Q: The target is an S-protein homolog from Helianthus annuus: MKILFFLLYYLAITGDASPIPSLIADASSASSQMSDSTEKVCLWTYWSVYIINMIPDPIVVHPQSADDDLGNRRLTFGNHTDWNFCLHAFLKTLYYAHFYWKSKTAFFDVYTYHLGESYCKDGDEFFKQQRCYWIITQDGFYLTKNPNKFLIGATKLHIWS

The starting nanobody, numbered sequentially rather than by an antibody scheme, is: QVQLVESGGGLVQPGGSLRLSCVDSRSISDAIRLNWYRQAPGKERELVAALFSNGKQGYADSVKGRFTISRDNAKNTVYLQMRDLKPEDTAVYYCNLARGGFWIEIPWGQGTQVTVSS

In silico complex, binder last:
């Protein structure tokens, strides 16, 4: 059902069977946006979190951690926001986010050590960038390591309230 | 091994107040974040309040301004002060702690029932 929903939804909106061309390009751009290649070296695992809106209406997401307030980020259909961090010693990084869609809201963790290891980690390479992709739908919030397959292999972890 | 014990729930009238407590068998002073969750019947467990070790607090919009998370490190206790309670706050409340390092899984406690009815 989720695979058929993905295919029908994407084709109905765009008429294109390549539902994540912008996500593939964005993932490549995100890799090239890692300024750490010349200015700052991550001595542990380099992580990225992506929030991808697949709702036809705009949403607002507000990600935060202990030390970071990333502000409200408005996402129109098919657009994303992302940020990077270095998972330094003892896996201390935690991000939560508030989500807003019309009158609906959600509030949950978008990155924890457990989420990264359970749903996002792709290989166990030193200094390799790892990525968590949240796909935001009207049906709920899906986490995946492979957004070019959309919801295939993605896990639904939360719903709108 | 690790055990979280929630208490302080009960039946309360709308507009009333309760203070929930959560005791951990281990020291809470080294936790990265202390959390309260709740689960209403037929709904998913949701994050209600978070307290980072640096004192920063986060709340679900539905409880912001009414609920306050706090800690007492000497008693290994996490608190949730709930004021202006509403029927929508009826749920089982659970605490948990996020720790750094190699923690595999934090088992949920039994929770404490909060019922707000007129």
């Amino acid at each position: 059902m989720k695979i058929l929903f993905f295919l029908l939804y994407y084709l109905a909106i765009t008429g294109d069977a390549s539902p994540i061309p912008s996500l593939i390009a964005d993932a490549s751009s995100a890799s090239s946006q890692m300024s750490d290649s010349t200015e700052k070296v991550c001595l542990w695992t380099y992580w990225s979190v992506y929030i991808i809106n697949m709702i036809p209406d705009p949403i607002v997401v507000h990600p935060q951690s202990a030390d970071d307030d990333l502000g409200n980020r408005r996402l129109t259909f098919g657009n994303h926001t992302d940020w990077n961090f270095c998972l330094h010693a003892f896996l201390k990084t935690l991000y939560y986010a508030h989500f807003y869609w019309k009158s609906k809201t959600a509030f949950f963790d978008v990155y924890t050590y457990h989420l990264g290891e359970s749903y996002c980690k792709d290989g166990d390479e030193f200094f390799k960038q790892q990525r968590c992709y949240w796909i935001i739908t009207q049906d709920g919030f899906y986490l995946t390591k492979n957004p070019n397959k959309f919801l295939i292999g993605a896990t639904k972890l939360h719903i709108w309230s | 091994q690790v055990q979280l014990v929630e208490s302080g729930g009960g039946l309360v009238q709308p507009g009333g107040s309760l203070r929930l407590s959560c005791v951990d068998s281990r020291s809470i002073s080294d936790a990265i974040r202390l959390n309260w969750y709740r689960q209403a019947p037929g709904k998913e467990r949701e994050l209600v309040a978070a307290l980072f070790s640096n004192g920063k607090q986060g709340y679900a919009d539905s409880v912001k301004g009414r609920f306050t998370i706090s800690r007492d490190n000497a008693k290994n206790t996490v608190y949730l002060q709930m004021r202006d309670l509403k029927p929508e706050d009826t749920a089982v409340y659970y605490c948990n702690l996020a720790r750094g390092g190699f923690w595999i899984e934090i088992p949920w406690g039994q929770g404490t029932q909060v019922t707000v009815s007129s």

A: All the complexes discussed here are computed models, and the binding outcomes are predicted from them, not measured.

Q: The binder's CDR1 Arg33 rests on target Leu94 and forms a salt bridge with Asp109, while the backbone of its CDR2 Tyr59 hydrogen-bonds to target His98. Suppose Arg33→Gly and Tyr59→Phe are present. Is the nanobody predicted to be a poorer binder?

A: Yes, a far poorer one, with no reliable pose. Losing the salt bridge is the likelier cause, since phenylalanine keeps the backbone groups, but the changes come together. The starting design remains the template, the best so far on which each trial builds.

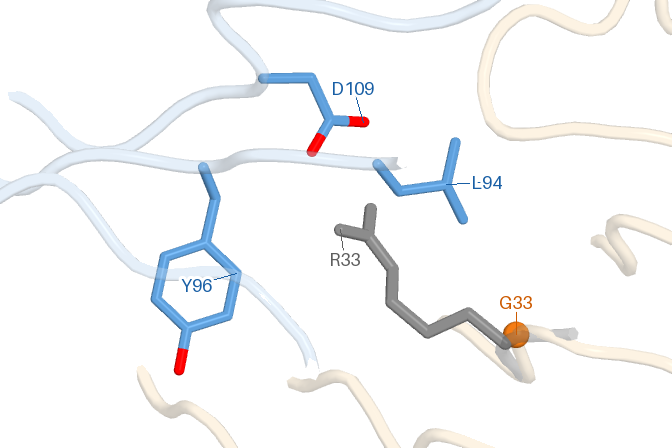
Arg33→Gly overlaid on the template's pose, with the old side chain gray, the new one orange, and target Leu94, Tyr96 and Asp109 blue. The close-ups each come from a single predicted structure, whose polar contacts are dashed; some don't hold up in repeat predictions, and the text doesn't count them.

Q: In CDR2, Phe52 lies against target Ser65, Ala66 and Tyr96. What happens to predicted binding with Phe52→Tyr?

A: It is predicted to get much weaker, and the binder's placement becomes uncertain. Only a hydroxyl is added, which suggests that this spot between a target loop and strand tolerates little extra length or polarity.

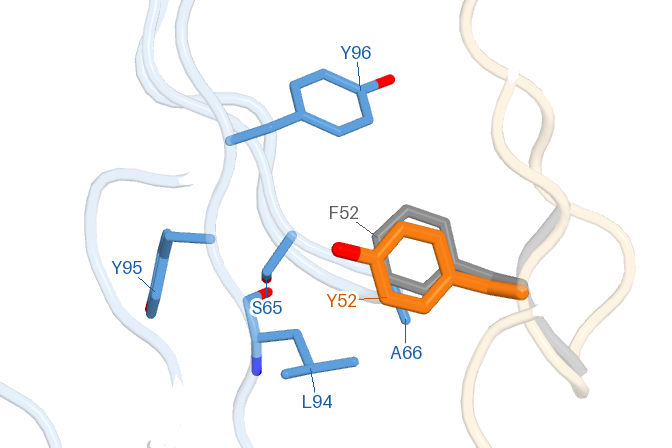
Phe52→Tyr overlaid on the template's pose, near target Ser65, Ala66 and Tyr96.

Q: Gly58 in CDR2 only grazes target Tyr96 and Phe107. Which better describes the modelled Gly58→Arg variant: a stronger binder than the template, or a weaker one?

A: A far weaker one in the prediction, with no convincing complex. A long, positive side chain may fit poorly against these aromatic strand residues.

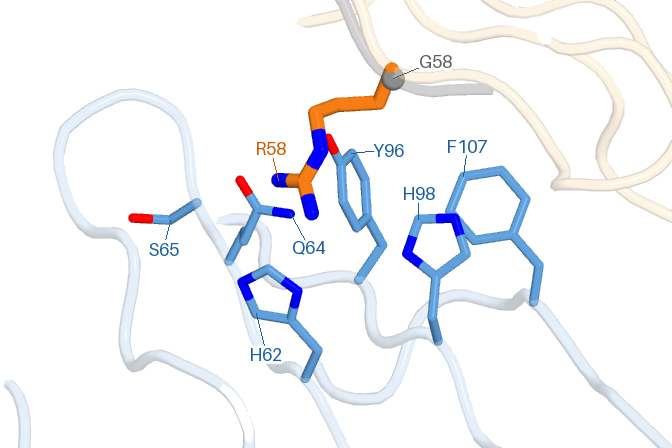
Gly58→Arg overlaid on the template's pose, near target Gln64, Tyr96, His98 and Phe107.

Q: Ile32 in CDR1 contacts target loop residues Lys92 and Leu94. Predict the outcome of Ile32→Tyr on complex formation.

A: Complex formation is predicted to be favoured. Tyr32 lies against target Lys92, where its flat ring may give the lysine's long side chain a better surface. The change enters the template.

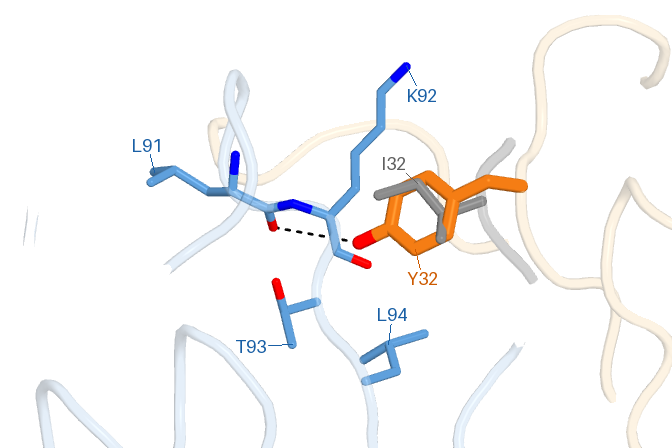
Ile32→Tyr beside target Leu91, Lys92 and Leu94.

Q: Binder Tyr32 now meets target Lys92, and binder Phe52 meets target Ser65, Ala66 and Tyr96. Suppose Tyr32→Trp and Phe52→Tyr are present. Is a poorer binder expected?

A: Yes, a much poorer one is expected. Trp32 touches target Phe90 and Lys92, Tyr52 keeps its neighbours and hydrogen-bonds to the target's Leu94 backbone, and binder Phe102 reaches target Leu91. These gains don't explain the decline. Phe52→Tyr is the suspect, having already done badly alone.

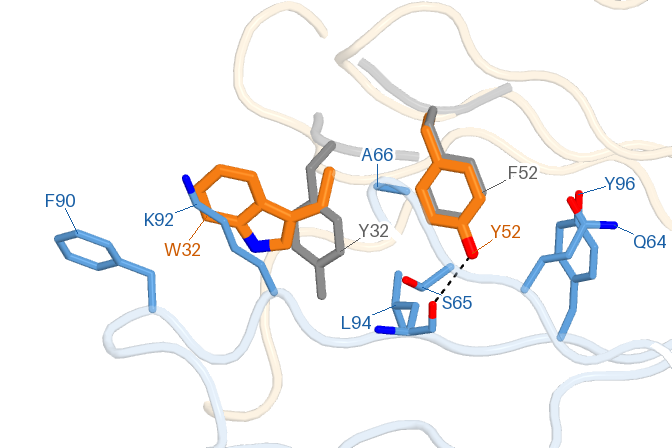
Phe52→Tyr and Tyr32→Trp with target Ser65, Ala66, Phe90, Lys92, Leu94 and Tyr96.

Q: CDR2's Lys56 touches target Gln64 and Ala66, hydrogen-bonding to Gln64 and the backbones of Ser65 and Asp68. CDR3's Gly101 bonds backbone to backbone with target Phe90. What happens if we go with Lys56→Tyr and Gly101→Glu?

A: Computed binding gets far weaker, and no dependable pose emerges. Tyrosine probably cannot reproduce lysine's hydrogen bonds, and glutamate may hinder the close backbone approach. Either could be responsible.

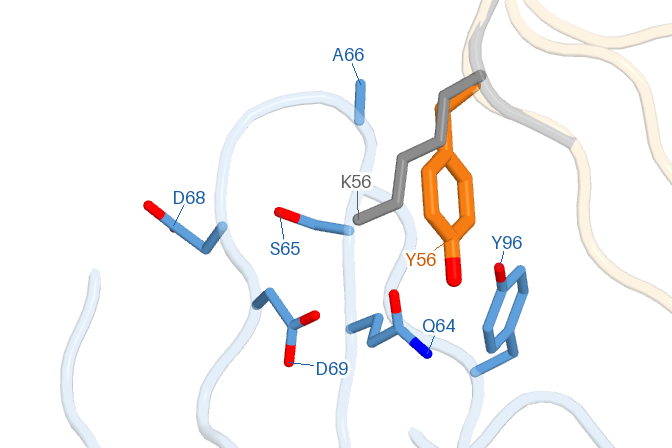
Lys56→Tyr overlaid on the template's pose, near target Gln64, Ser65, Ala66 and Asp68.

Q: Tyr32→Leu replaces the binder's ring on target Lys92, and Phe52→Trp enlarges the one on target Ser65, Ala66 and Tyr96. Is this variant predicted to bind more strongly than the template, or more weakly?

A: Much more weakly, by prediction. Both new residues keep the same partners, so the contacts offer no explanation. Tryptophan may be too bulky, or leucine a poor substitute for the ring.

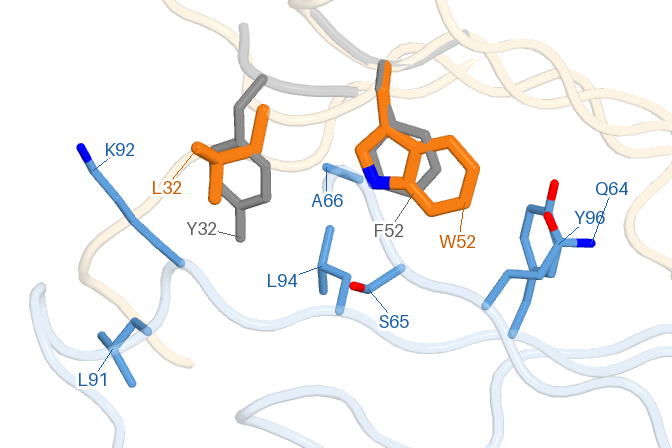
Phe52→Trp and Tyr32→Leu with target Ser65, Ala66, Lys92 and Tyr96.

Q: Arg99 in CDR3 has no consistent contact with the target. Predict the outcome of Arg99→Leu on complex formation.

A: It is predicted to leave complex formation essentially unaffected. Leu99 finds no steady partner either, probably explaining the indifference, although binder Asn54 picks up a hydrogen bond to target Asp67. The template keeps arginine.

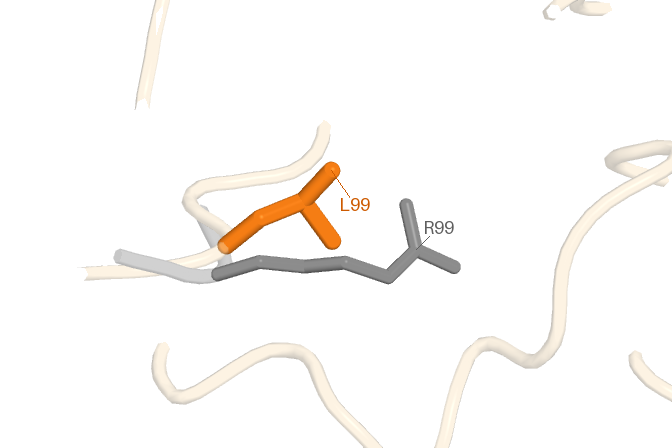
Arg99→Leu, with no target residue near enough to draw.

Q: Suppose Tyr32→Ser and Gly101→Ala are present, at the binder positions touching target Lys92 and the Phe90 backbone, respectively. Does the modelled binder become poorer?

A: Yes, far poorer in the model, which cannot place it reliably. Serine gives up the ring's surface, and alanine might disturb the CDR3 backbone, but their effects cannot be separated here.

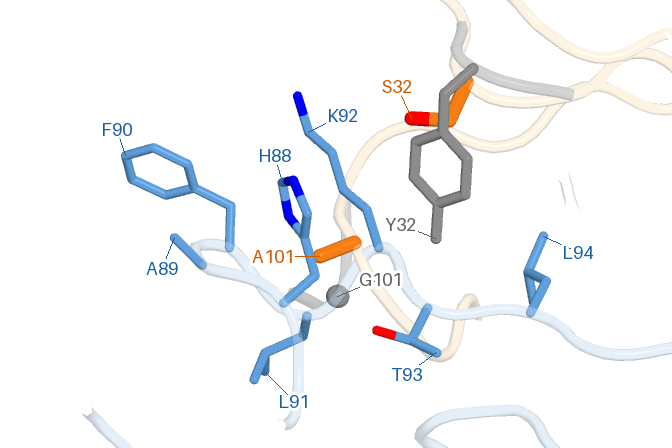
Gly101→Ala and Tyr32→Ser overlaid on the template's pose, near target Phe90, Leu91 and Lys92.

Q: What happens with Tyr32→Gly alone, at that same CDR1 contact with target Lys92?

A: Predicted binding weakens sharply, with no trustworthy pose. Glycine removes the side chain and may loosen the loop, suggesting that this position needs substantial packing surface.

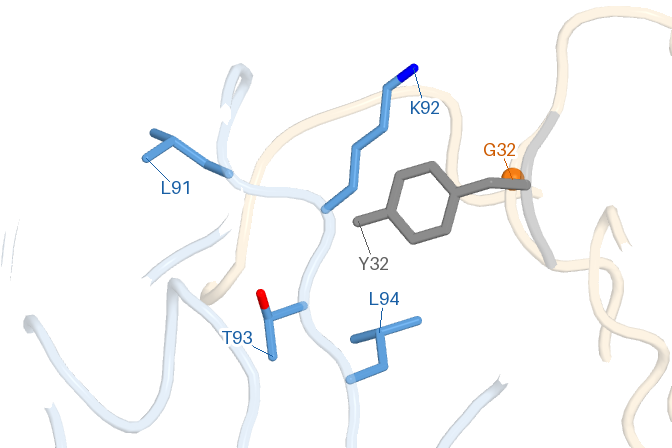
Tyr32→Gly overlaid on the template's pose, near target Lys92 and Leu94.

Q: Gln57 in CDR2 just brushes target Tyr96. Which better describes Gln57→Tyr: a stronger predicted binder than the template, or a weaker one?

A: A much weaker predicted binder, without a settled pose. So slight a contact doesn't account for that. Perhaps tyrosine disturbs the stretch of CDR2 carrying Lys56.

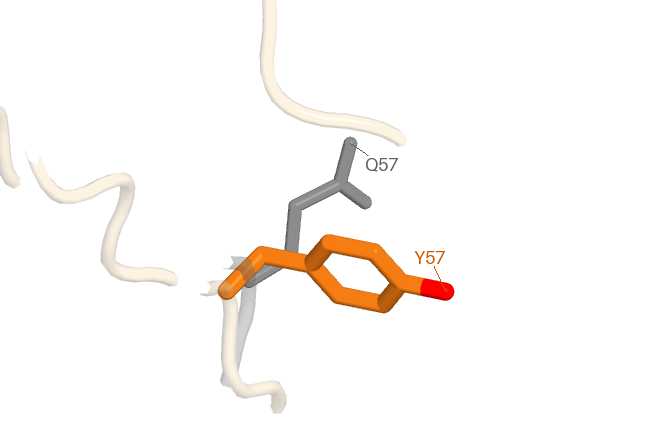
Gln57→Tyr overlaid on the template's pose, with no target residue near enough to draw.

Q: Binder Phe52 sits on target Ser65, Ala66 and Tyr96, while binder Gly58 skims target Tyr96 and Phe107. Predict the outcome of Phe52→Leu with Gly58→Tyr.

A: Complex formation is predicted to be strongly disfavoured, leaving the arrangement uncertain. Leucine may miss phenylalanine's flat fit, and tyrosine may crowd the target's rings. Neither change is isolated.

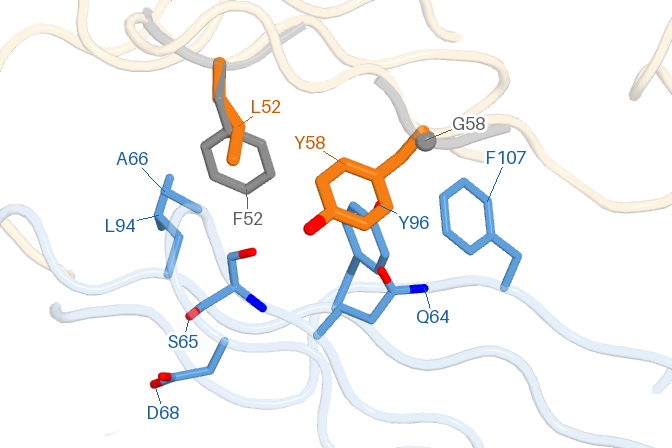
Phe52→Leu and Gly58→Tyr overlaid on the template's pose, near target Ser65, Ala66, Tyr96 and Phe107.

Q: Binder Gly58 has only that light contact with target Tyr96 and Phe107, and CDR3's Phe102 has no steady partner. Suppose Gly58→Asp and Phe102→Pro are present. Is the binder predicted to be poorer?

A: No, it is predicted to be better, and both changes join the template. Asp58 hydrogen-bonds to target Gln64, Tyr96 and His98 and nestles against Tyr96, His98 and Phe107. Pro102 touches Tyr113 in a target helix. Elsewhere in the binder, Asn54 gains a bond to target Asp67, Lys56 stops packing against target Gln64, and Tyr59 loses its backbone bond to target His98.

A short carboxylate plausibly suits the hydrogen-bond donors on these strands where arginine does not, though proline may contribute by stiffening CDR3.

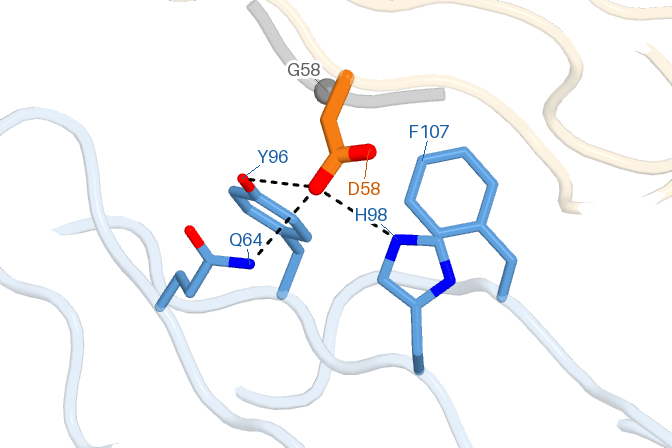
Gly58→Asp with target Gln64, Tyr96, His98 and Phe107.

Q: Neither Leu34 in CDR1 nor Ile104 in CDR3 consistently touches the target. What happens if we go with Leu34→Met and Ile104→Glu?

A: Predicted binding improves, and the template takes both. Neither new residue makes steady contact, and hydrogen bonds from binder Tyr32 and Gly101 to the backbones of target Lys92 and Leu91, respectively, disappear. The contacts don't explain the gain; an indirect effect on loop shape is possible.

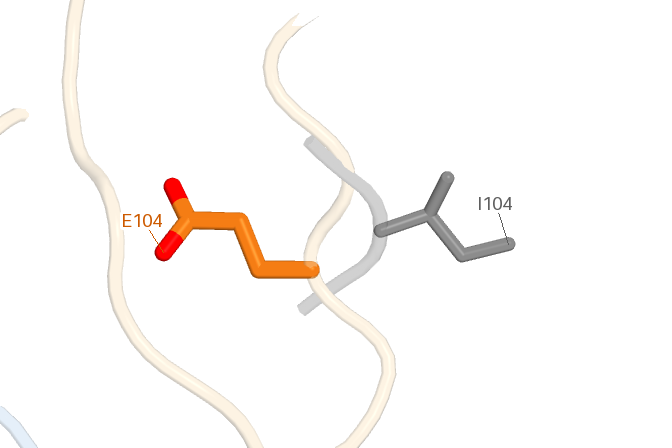
Ile104→Glu, with no target residue near enough to draw.

Q: Ala98 in CDR3 also lacks a regular target partner. Is the Ala98→Asp variant expected to be a stronger binder than the template, or a weaker one?

A: Neither; it is expected to bind about equally, so alanine stays. Asp98 grazes target Leu94. Binder Tyr32 trades its packing against target Leu94 for a bond to the Lys92 backbone, binder Glu105 reaches target His114, and binder Gly101 loses its bond to target Phe90. These shifts may cancel out.

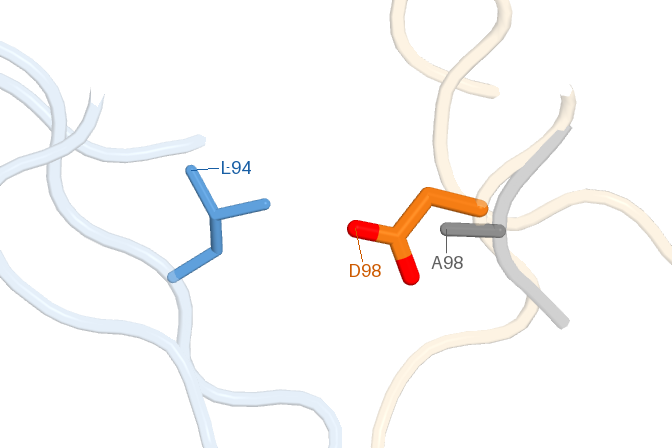
Ala98→Asp beside target Leu94.

Q: In CDR2, Phe52 now contacts target Ser65, Ala66, Leu94 and Tyr96, while its neighbour Asn54 hydrogen-bonds to target Asp67 and the Ala66 backbone. Predict the outcome of Phe52→Asn with Asn54→Leu.

A: Complex formation is predicted to be heavily disfavoured, with no credible pose. Asparagine lacks the ring's surface and leucine's side chain cannot hydrogen-bond, so either change may loosen the hold on this target loop.

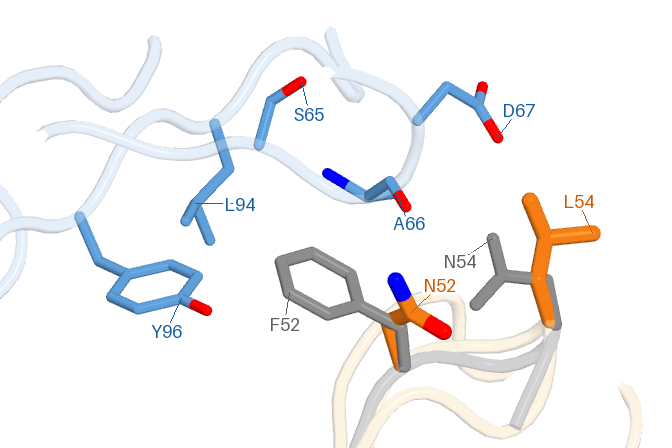
Phe52→Asn and Asn54→Leu overlaid on the template's pose, near target Ser65, Ala66, Asp67 and Tyr96.

Q: Which design comes out best overall?

A: The one carrying Ile32→Tyr, Leu34→Met, Gly58→Asp, Phe102→Pro and Ile104→Glu. It is predicted to bind far better than the start, with a confidently modelled interface. Its sequence is: QVQLVESGGGLVQPGGSLRLSCVDSRSISDAYRMNWYRQAPGKERELVAALFSNGKQDYADSVKGRFTISRDNAKNTVYLQMRDLKPEDTAVYYCNLARGGPWEEIPWGQGTQVTVSS

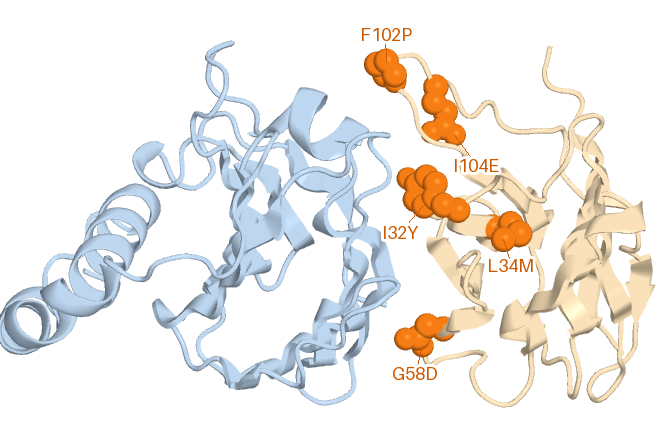
The whole final complex, with the target pale blue, the binder pale orange and side chains that differ from the start as orange spheres.

Q: What does this target want from a binder?

A: In CDR1, the predictions favour tyrosine at 32 against target Lys92 and Leu94, and arginine at 33 paired with target Asp109. In CDR2, they favour phenylalanine at 52 between target Ala66 and Tyr96, with Asn54 and Lys56 donating hydrogen bonds along target Gln64 to Asp67. A short, acidic residue at 58 appears to suit target Gln64, Tyr96 and His98.

In the framework, Leu47 and Ala60 cover target Phe107, and Asp61 bonds to target His98 and Tyr100, though none is varied. In CDR3, Gly101 pairs with the backbone of target Phe90, and Pro102 ends up against target Leu91.

The predictions argue against tyrosine at binder position 52 or 57, arginine at 58 and glycine at 32. Other replacements of Phe52, and those of Arg33, Asn54, Lys56 and Gly101, also look risky, although that evidence comes only from paired changes.